# A helical minibinder against a bacterial helicase

Our starting design is an 88-residue minibinder that lays its second and third helices across a largely helical surface of a Pseudomonadota helicase, possibly a single domain of that protein.

Target sequence: MLKFKFLLWALAQMLQRKIKHSPDCAQYVGAKRLLFQIRTASGAGRHYVIENGAIQSFAGLSPNAQFTLSFTNAAKGFSILSAKDAQAAFIRGVGSKDLTISGDFREVMWFQGLTAFLQPPKIVSPYDRTAF

Starting binder: QRRLFRRLRRLFRELKEAFRQARRDEDARERFQEILSEALEVMARLLDLGGGSGRVIRFYNKLIRFAIRYFNKRNDDVDDDFEDFFAW

Co-folded model of the target and the binder:
């Protein structure tokens, strides 16, 4: 539980740092306004607000979240979110139902684009490094 | 495996179109969600089978690149990348 809660807090910090220090990431965020949340089935979680070119996070859930990533428990959430091969872990998690996605899937796509800025370039093909 | 990759290619074509339509039409949003959910299920099955996991990840990354370019309003480059996906 504590590792999962720390990771949810750290996610906002890592994204905010990337927005601050990567012009491409800052451009991608632009004027975006988004409220989303990440939780466990038991109710532990955090909500995130993107606005004014920044991301902030807050303990607890919000009824206004535009989408929700829900894990069956904290151990599964930590395992998937901390995985070295993040794309495969996300895909497998959805397939195994350890991760459930609800809400506006268009905003989920946008968020997956944002998290790609946290990934090392070598995960894409060798000739795709120019993308971001 | 070949059948699942063929199904995934079809879903990806539908997903691009549904994503563009979902921008303008709330009823199309549900269709986009259904197609994306099915595509994720097929990708998960392909990863479990083991063969071609690199192809699955490249496919997913191309989808994410499409989304990034779309949100950055650089639509003119996206269709060229899409043709490379259908070579497999």
């Amino acid at each position: 539980m504590l590792k999962f809660k720390f990771l949810l807090w750290a996610l906002a910090q890592m994204l905010q740092r990337k927005i601050k220090h990567s012009p491409d990431c800052a451009q991608y965020v632009g004027a975006k306004r988004l409220l989303f949340q990440i939780r466990t089935a038991s109710g532990a979680g955090r909500h995130y607000v993107i606005e004014n070119g920044a991301i902030q996070s807050f303990a607890g859930l919000s009824p206004n979240a535009q989408f929700t990533l829900s894990f069956t428990n904290a151990a599964k959430g930590f395992s998937i979110l901390s995985a070295k091969d993040a794309q495969a872990a996300f895909i497998r998690g959805v397939g195994s139902k350890d991760l459930t996605i609800s809400g506006d899937f268009r905003e989920v796509m946008w968020f997956q684009g944002l998290t790609a800025f946290l990934q090392p370039p070598k995960i894409v093909s060798p000739y795709d490094r120019t993308a971001f | 495996q070949r059948r699942l990759f063929r199904r995934l290619r079809r879903l990806f074509r539908e997903l691009k179109e549904a994503f563009r339509q979902a921008r303008r039409d709330e009823d199309a949003r549900e269709r986009f969600q259904e197609i994306l959910s099915e595509a994720l299920e097929v990708m998960a099955r392909l990863l479990d089978l083991g063969g071609g996991s690199g192809r699955v990840i490249r496919f997913y990354n191309k989808l994410i690149r499409f989304a990034i370019r779309y949100f950055n309003k650089r639509n003119d480059d996206v269709d060229d990348d899409f043709e490379d996906f259908f070579a497999w």

On the binder's helix 2, Phe32, Gln33 and Leu36 gather around target Phe105, while Met43, Ala44 and Leu47 cover target Ile91. On helix 3, Tyr60 hydrogen-bonds to target Gln112, and Ile68 and Phe71 rest against target Tyr28.

Every structure and binding outcome here comes from computation, not experiment. All swaps are in the binder, and each mutant is compared with the parent, the best design up to that point.

## Across helices 2 and 3

We begin with Gln33→Phe/Tyr60→Ile/Ile68→Phe, which scores far below the parent. The calculation cannot place this binder reliably. Isoleucine cannot make Tyr60's hydrogen bond to target Gln112, and the other swaps add bulk beside target Phe105 and Tyr28, but we cannot separate these effects.

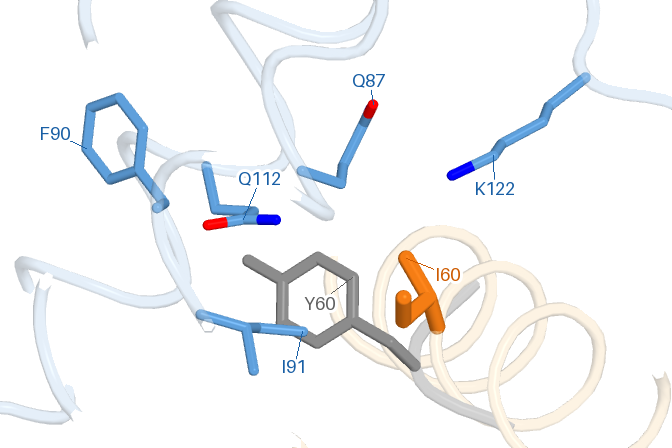
Tyr60→Ile near target Gln87, Phe90, Ile91 and Gln112, with the old side chain gray, the new one orange and target residues blue. Each close-up shows one of several predicted models, with close polar atoms joined by dashes; the text counts only contacts that most of the models share.

For Gln33→Leu/Asp48→Gln/Arg65→Tyr, the predicted effect is strongly negative, again without a dependable binding position. Asp48 and Arg65 only graze target Arg92 and Ala131, whereas Gln33 lies against Phe105. That makes position 33 a suspect, though an unproven one.

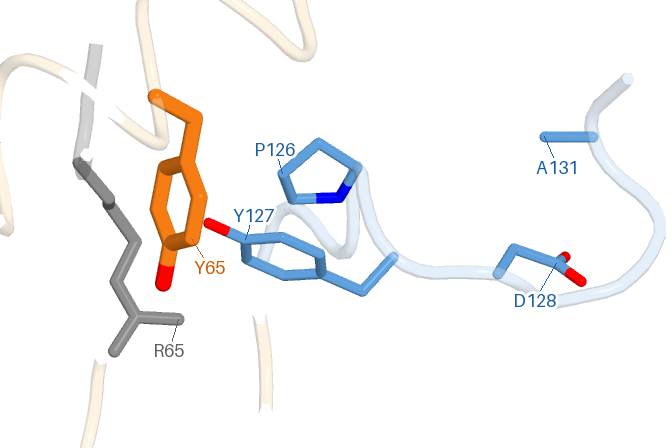
Arg65→Tyr near target Pro126, Tyr127, Asp128 and Ala131.

Arg29→Lys/Leu36→Arg/Ala44→Gly is heavily disfavored by the calculation. Lys29 moves from target Arg106 to Phe105, Arg36 keeps Met109 but loses Phe105, and Gly44 hardly reaches Ile91. A charge in a hydrophobic patch and a flexible glycine in a helix are both plausible costs.

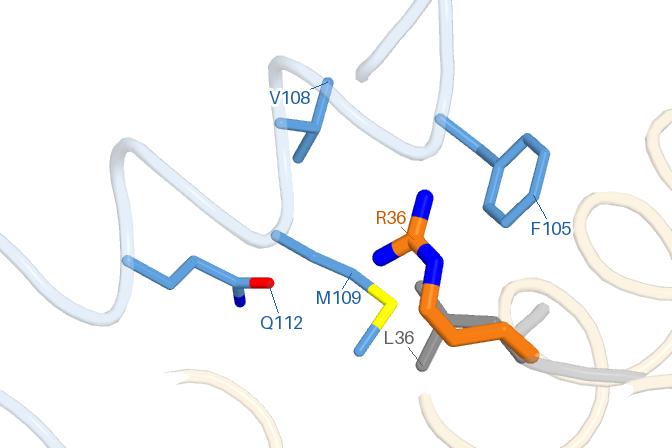
Leu36→Arg among target Phe105, Val108, Met109 and Gln112.

## The patch around target Phe105

Phe32→Leu scores above the parent. The phenylalanine touched target Phe105, Arg106 and Met109; leucine keeps only Arg106. Meanwhile binder Phe19 reaches Met109, and binder Arg29 stops packing against the like-charged Arg106. Perhaps the smaller side chain lets its neighbors settle more comfortably. This mutant becomes the parent.

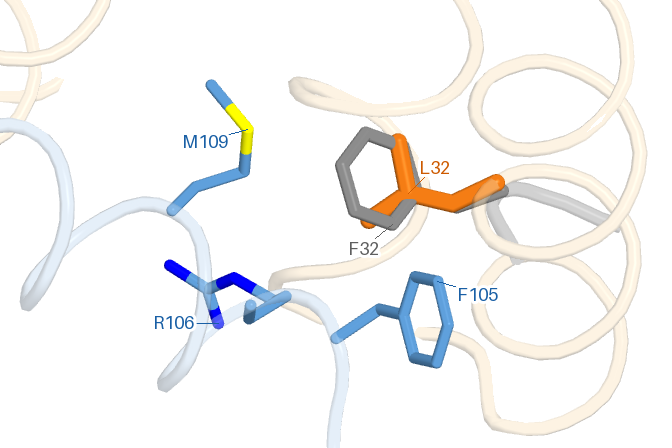
Phe32→Leu beside target Phe105, Arg106 and Met109.

Next door, Gln33→Phe alone is predicted to impair binding severely. Glutamine lay against target Phe105, but with a ring in its place no credible complex emerges. The site may lack room for it, and this swap could be enough to explain our first mutant.

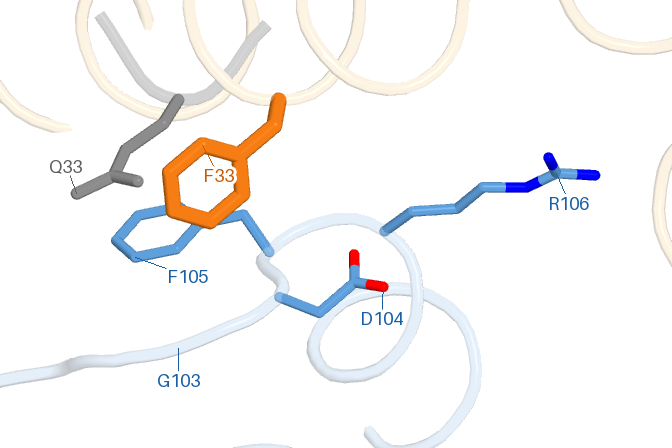
Gln33→Phe near target Gly103, Asp104, Phe105 and Arg106.

With Gln33→Ser, predicted binding is greatly reduced. Serine trades packing on target Phe105 for a hydrogen bond to its backbone, and the binder shifts. Binder Ser37 now meets Phe105, but Leu40 leaves target Val94, Leu47 leaves Ala88, and Glu41 loses its salt bridge to Lys97. The new bond apparently cannot repay those losses.

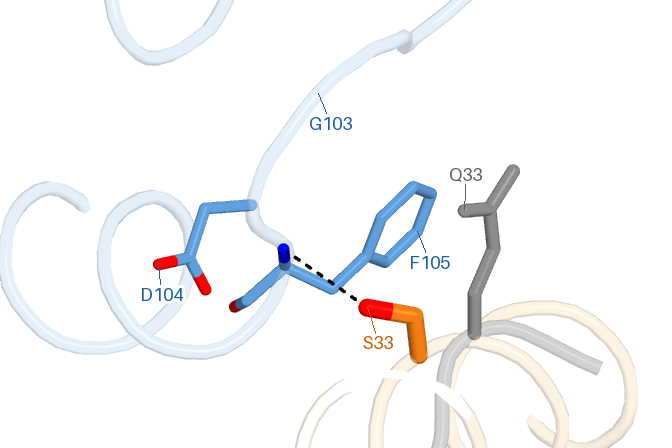
Gln33→Ser beside target Gly103, Asp104 and Phe105.

Arg29→Lys/Ser37→Lys/Asp48→Gln also falls far below the parent, and its placement is uncertain. Position 29 stays positive, having sat near target Arg106, while the other swaps add a positive charge and remove a negative one. Repulsion from target Arg106 and Arg92 is conceivable, but we have no trustworthy contacts to check.

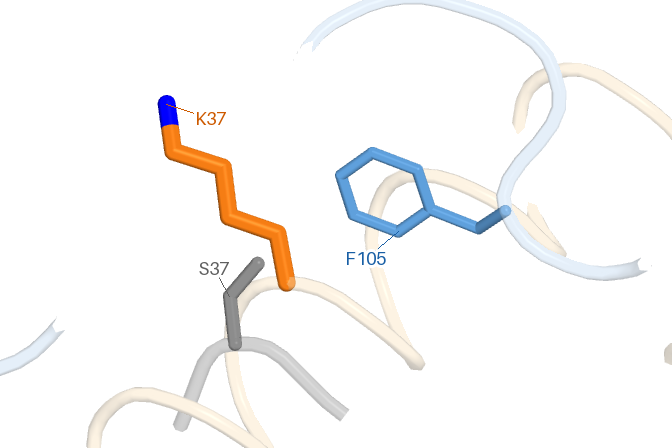
Ser37→Lys beside target Phe105.

Taken alone, Ser37→Lys has a large negative predicted effect. Serine only brushed target Phe105, and lysine's long chain now lies against it. However, binder Phe19 loses target Arg106 and the Glu41 salt bridge to target Lys97 disappears. In this parent, the local gain seems to come at the expense of the surrounding fit.

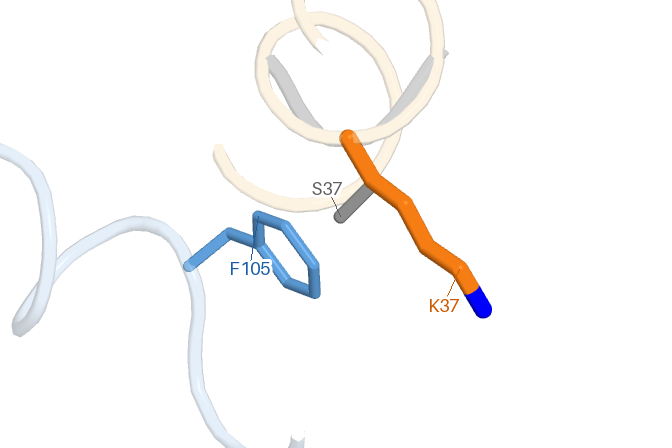
Ser37→Lys at target Phe105, with the old binder overlaid on the new pose.

## The surfaces at target Ile91 and Tyr28

The calculation strongly disfavors Ala44→Ser/Leu47→Val/Ile57→Val and finds no convincing way to dock it. In the parent, these residues cover target Gln87, Ala88, Ile91 and Arg92. Shortening two side chains and making the third polar probably leaves that surface poorly covered.

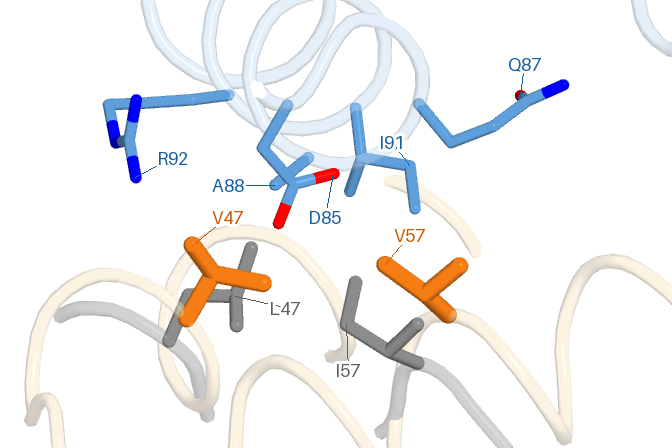
Ile57→Val and Leu47→Val near target Gln87, Ala88, Ile91 and Arg92.

Phe19→Met/Tyr70→Phe/Phe71→Ile is predicted to impair binding sharply. The binder moves, Met19 has no lasting target contact, and Phe70 lacks the hydroxyl that bonded to target Arg106. Ile71 keeps Arg106 and Trp110 but cannot also span Tyr28 and Met109 as the ring did. Any of these losses could contribute.

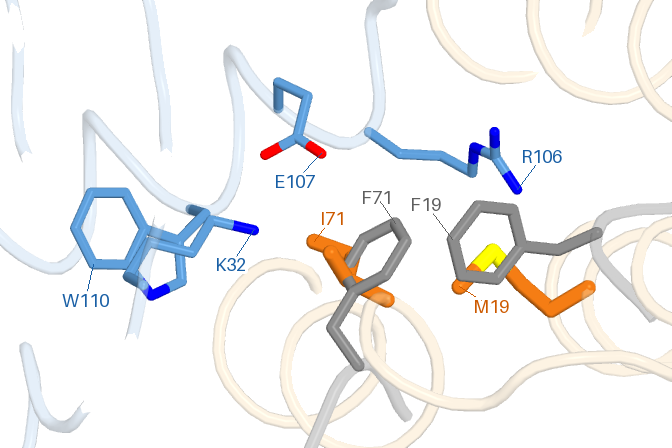
Phe71→Ile and Phe19→Met near target Lys32, Arg106, Glu107 and Trp110, with the old binder overlaid on the new pose.

Ile68→Val scores below the parent. Valine still touches target Tyr28 and Gly113, and binder Tyr60 slips off target Phe90. The contacts offer no clear explanation, though a residue one carbon shorter may fill the space less snugly.

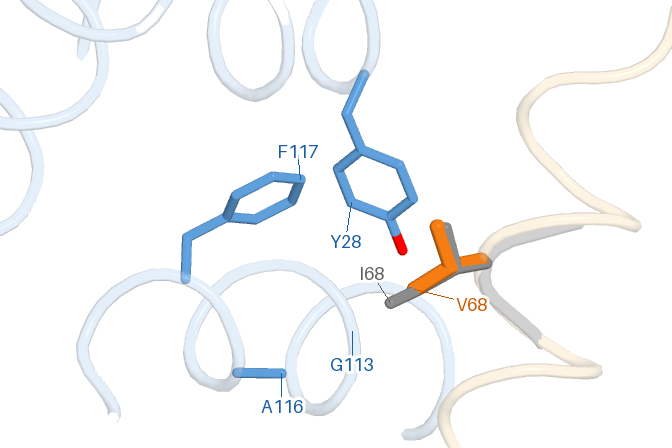
Ile68→Val among target Tyr28, Gly113, Ala116 and Phe117.

## Along helix 2 and around target Gln87

With Gln33→Ser/Ser37→Lys/Leu47→Tyr, predicted binding is improved. Ser33 both hydrogen-bonds to the backbone of target Phe105 and packs against that residue, joined by Lys37. Tyr47 gives up Ala88 but keeps Ile91 and Arg92, a reasonable setting for a ring with a polar tip. Binder Leu40 moves from target Val94 to Phe90 and Phe105, while binder Phe19 loses Arg106 and Met109.

Remember that Ser33 and Lys37 each scored far below this same parent alone. They may complement each other, or Tyr47 may seat the helix to suit them; no mutant separates these possibilities. We carry all three into the new parent.

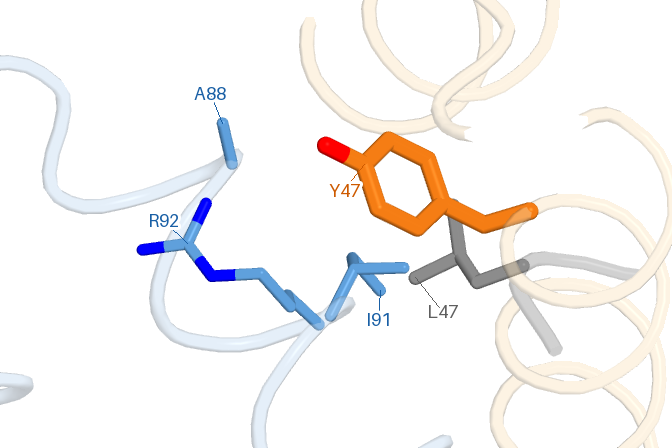
Leu47→Tyr near target Ala88, Ile91 and Arg92, with the old binder overlaid on the new pose.

Tyr60→Phe/Asn61→Gln/Asp80→Glu leaves predicted binding essentially unchanged. Phe60 retains the packing on target Gln87, Phe90 and Ile91, and touches Gln112 without a hydrogen bond. Gln61 gains a hydrogen bond to Gln87, and position 80 stays out of the interface. The tyrosine hydroxyl looks dispensable in this combination, and we keep the parent.

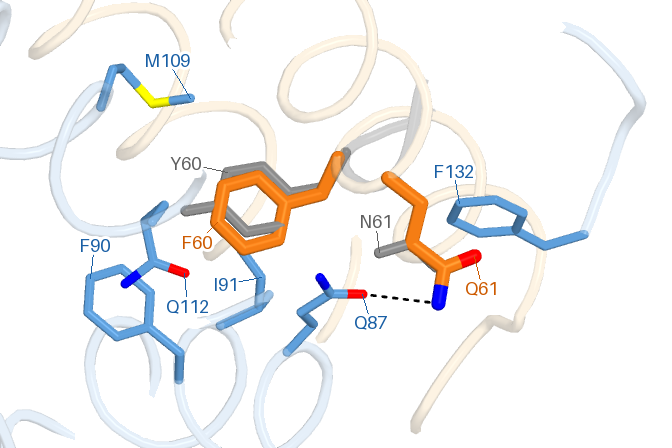
Tyr60→Phe and Asn61→Gln near target Gln87, Phe90, Ile91 and Gln112.

The predicted effect of Leu40→Phe/Ala44→Val/Ile57→Leu is negative. Phe40 keeps target Phe105 and exchanges Phe90 for Ile91, Val94 and Ile101. Val44 stays on Val94, while Leu57 holds Ala88 but loses Ile91. Binder Ser33 and Tyr60 also lose some packing, so the extra bulk may be displacing its neighbors.

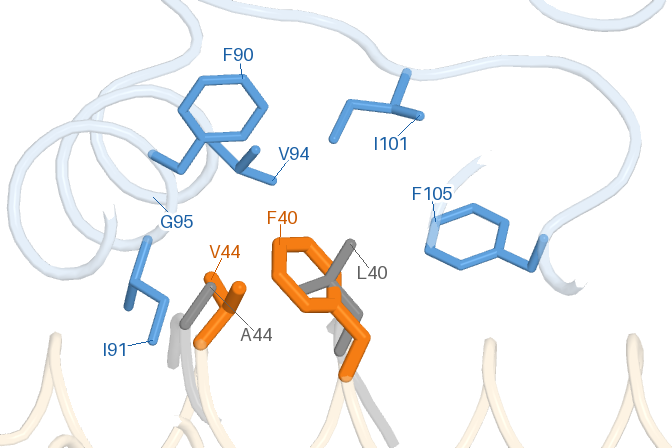
Leu40→Phe and Ala44→Val near target Phe90, Ile91, Val94, Ile101 and Phe105.

Tyr60→Phe/Phe71→Glu/Arg74→Thr scores far below the parent. Phe60 remains well packed, and position 74 loses only a glancing touch on target Gln27. Glu71 forms a salt bridge with target Lys32 but abandons Tyr28, Arg106, Met109 and Trp110. Since Phe60 was tolerated earlier, losing the ring at 71 is the likeliest cause.

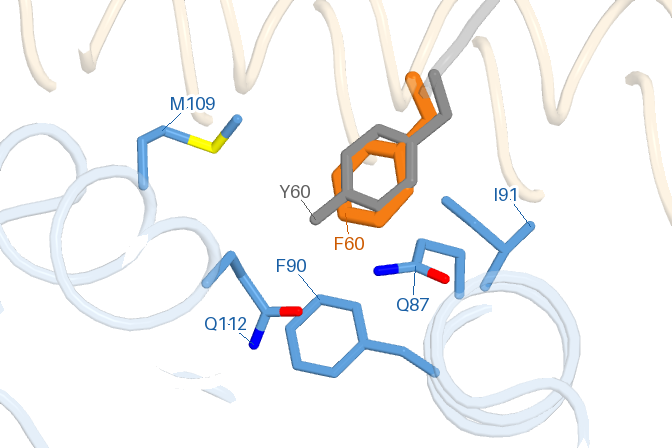
Tyr60→Phe among target Gln87, Phe90, Ile91, Met109 and Gln112.

Asn61→Gln by itself scores about level with the parent. The longer amide adds a hydrogen bond to its packing on target Gln87, while binder Leu40 and Tyr60 lose touch with target Phe90. These changes may cancel, and the swap is not kept.

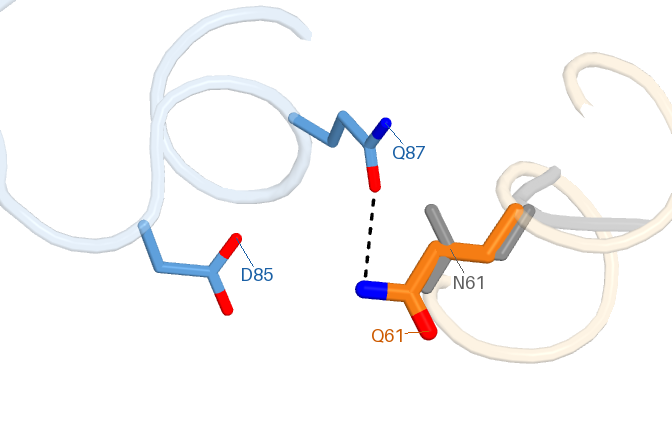
Asn61→Gln near target Asp85 and Gln87.

## What this surface asks of a binder

The best design is Phe32→Leu/Gln33→Ser/Ser37→Lys/Leu47→Tyr. It scores far above the starting design, and its interface is predicted with confidence.

Final binder: QRRLFRRLRRLFRELKEAFRQARRDEDARERLSEILKEALEVMARLYDLGGGSGRVIRFYNKLIRFAIRYFNKRNDDVDDDFEDFFAW

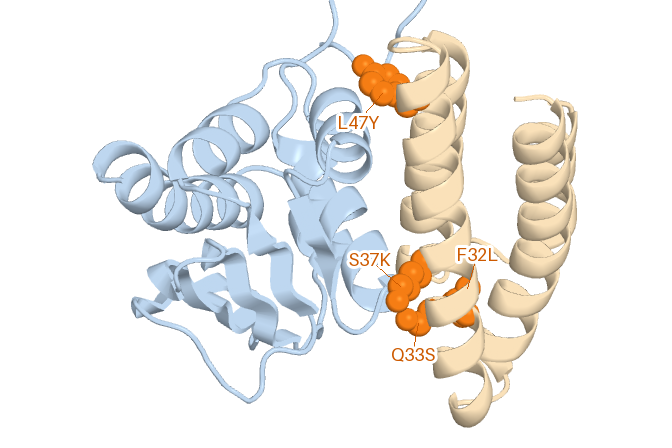
The final complex, with the target pale blue, the binder pale orange and the side chains that differ from the start as orange spheres.

Around target Phe105, Arg106 and Met109, the predictions favor leucine over phenylalanine at binder position 32, with hydrophobic Leu36 retained. They favor small, polar Ser33 and long Lys37 as a package with Tyr47, which covers target Ile91 and Arg92. Along the rest of that target helix, the best-scoring design keeps medium-sized Leu40 and Ile57 and small Ala44, although these were only changed in groups.

On helix 3, the predictions favor a ring at 60 over target Phe90 and Ile91, isoleucine over valine at 68, and phenylalanine at 71 spanning target Tyr28, Met109 and Trp110. Either amide serves at 61.

They argue against a bulky ring at 33, against introducing Ser33 or Lys37 alone, and, more tentatively, against charges at 36 or 71. On this surface, a new hydrogen bond or salt bridge is not enough to improve predicted binding when the surrounding packing suffers.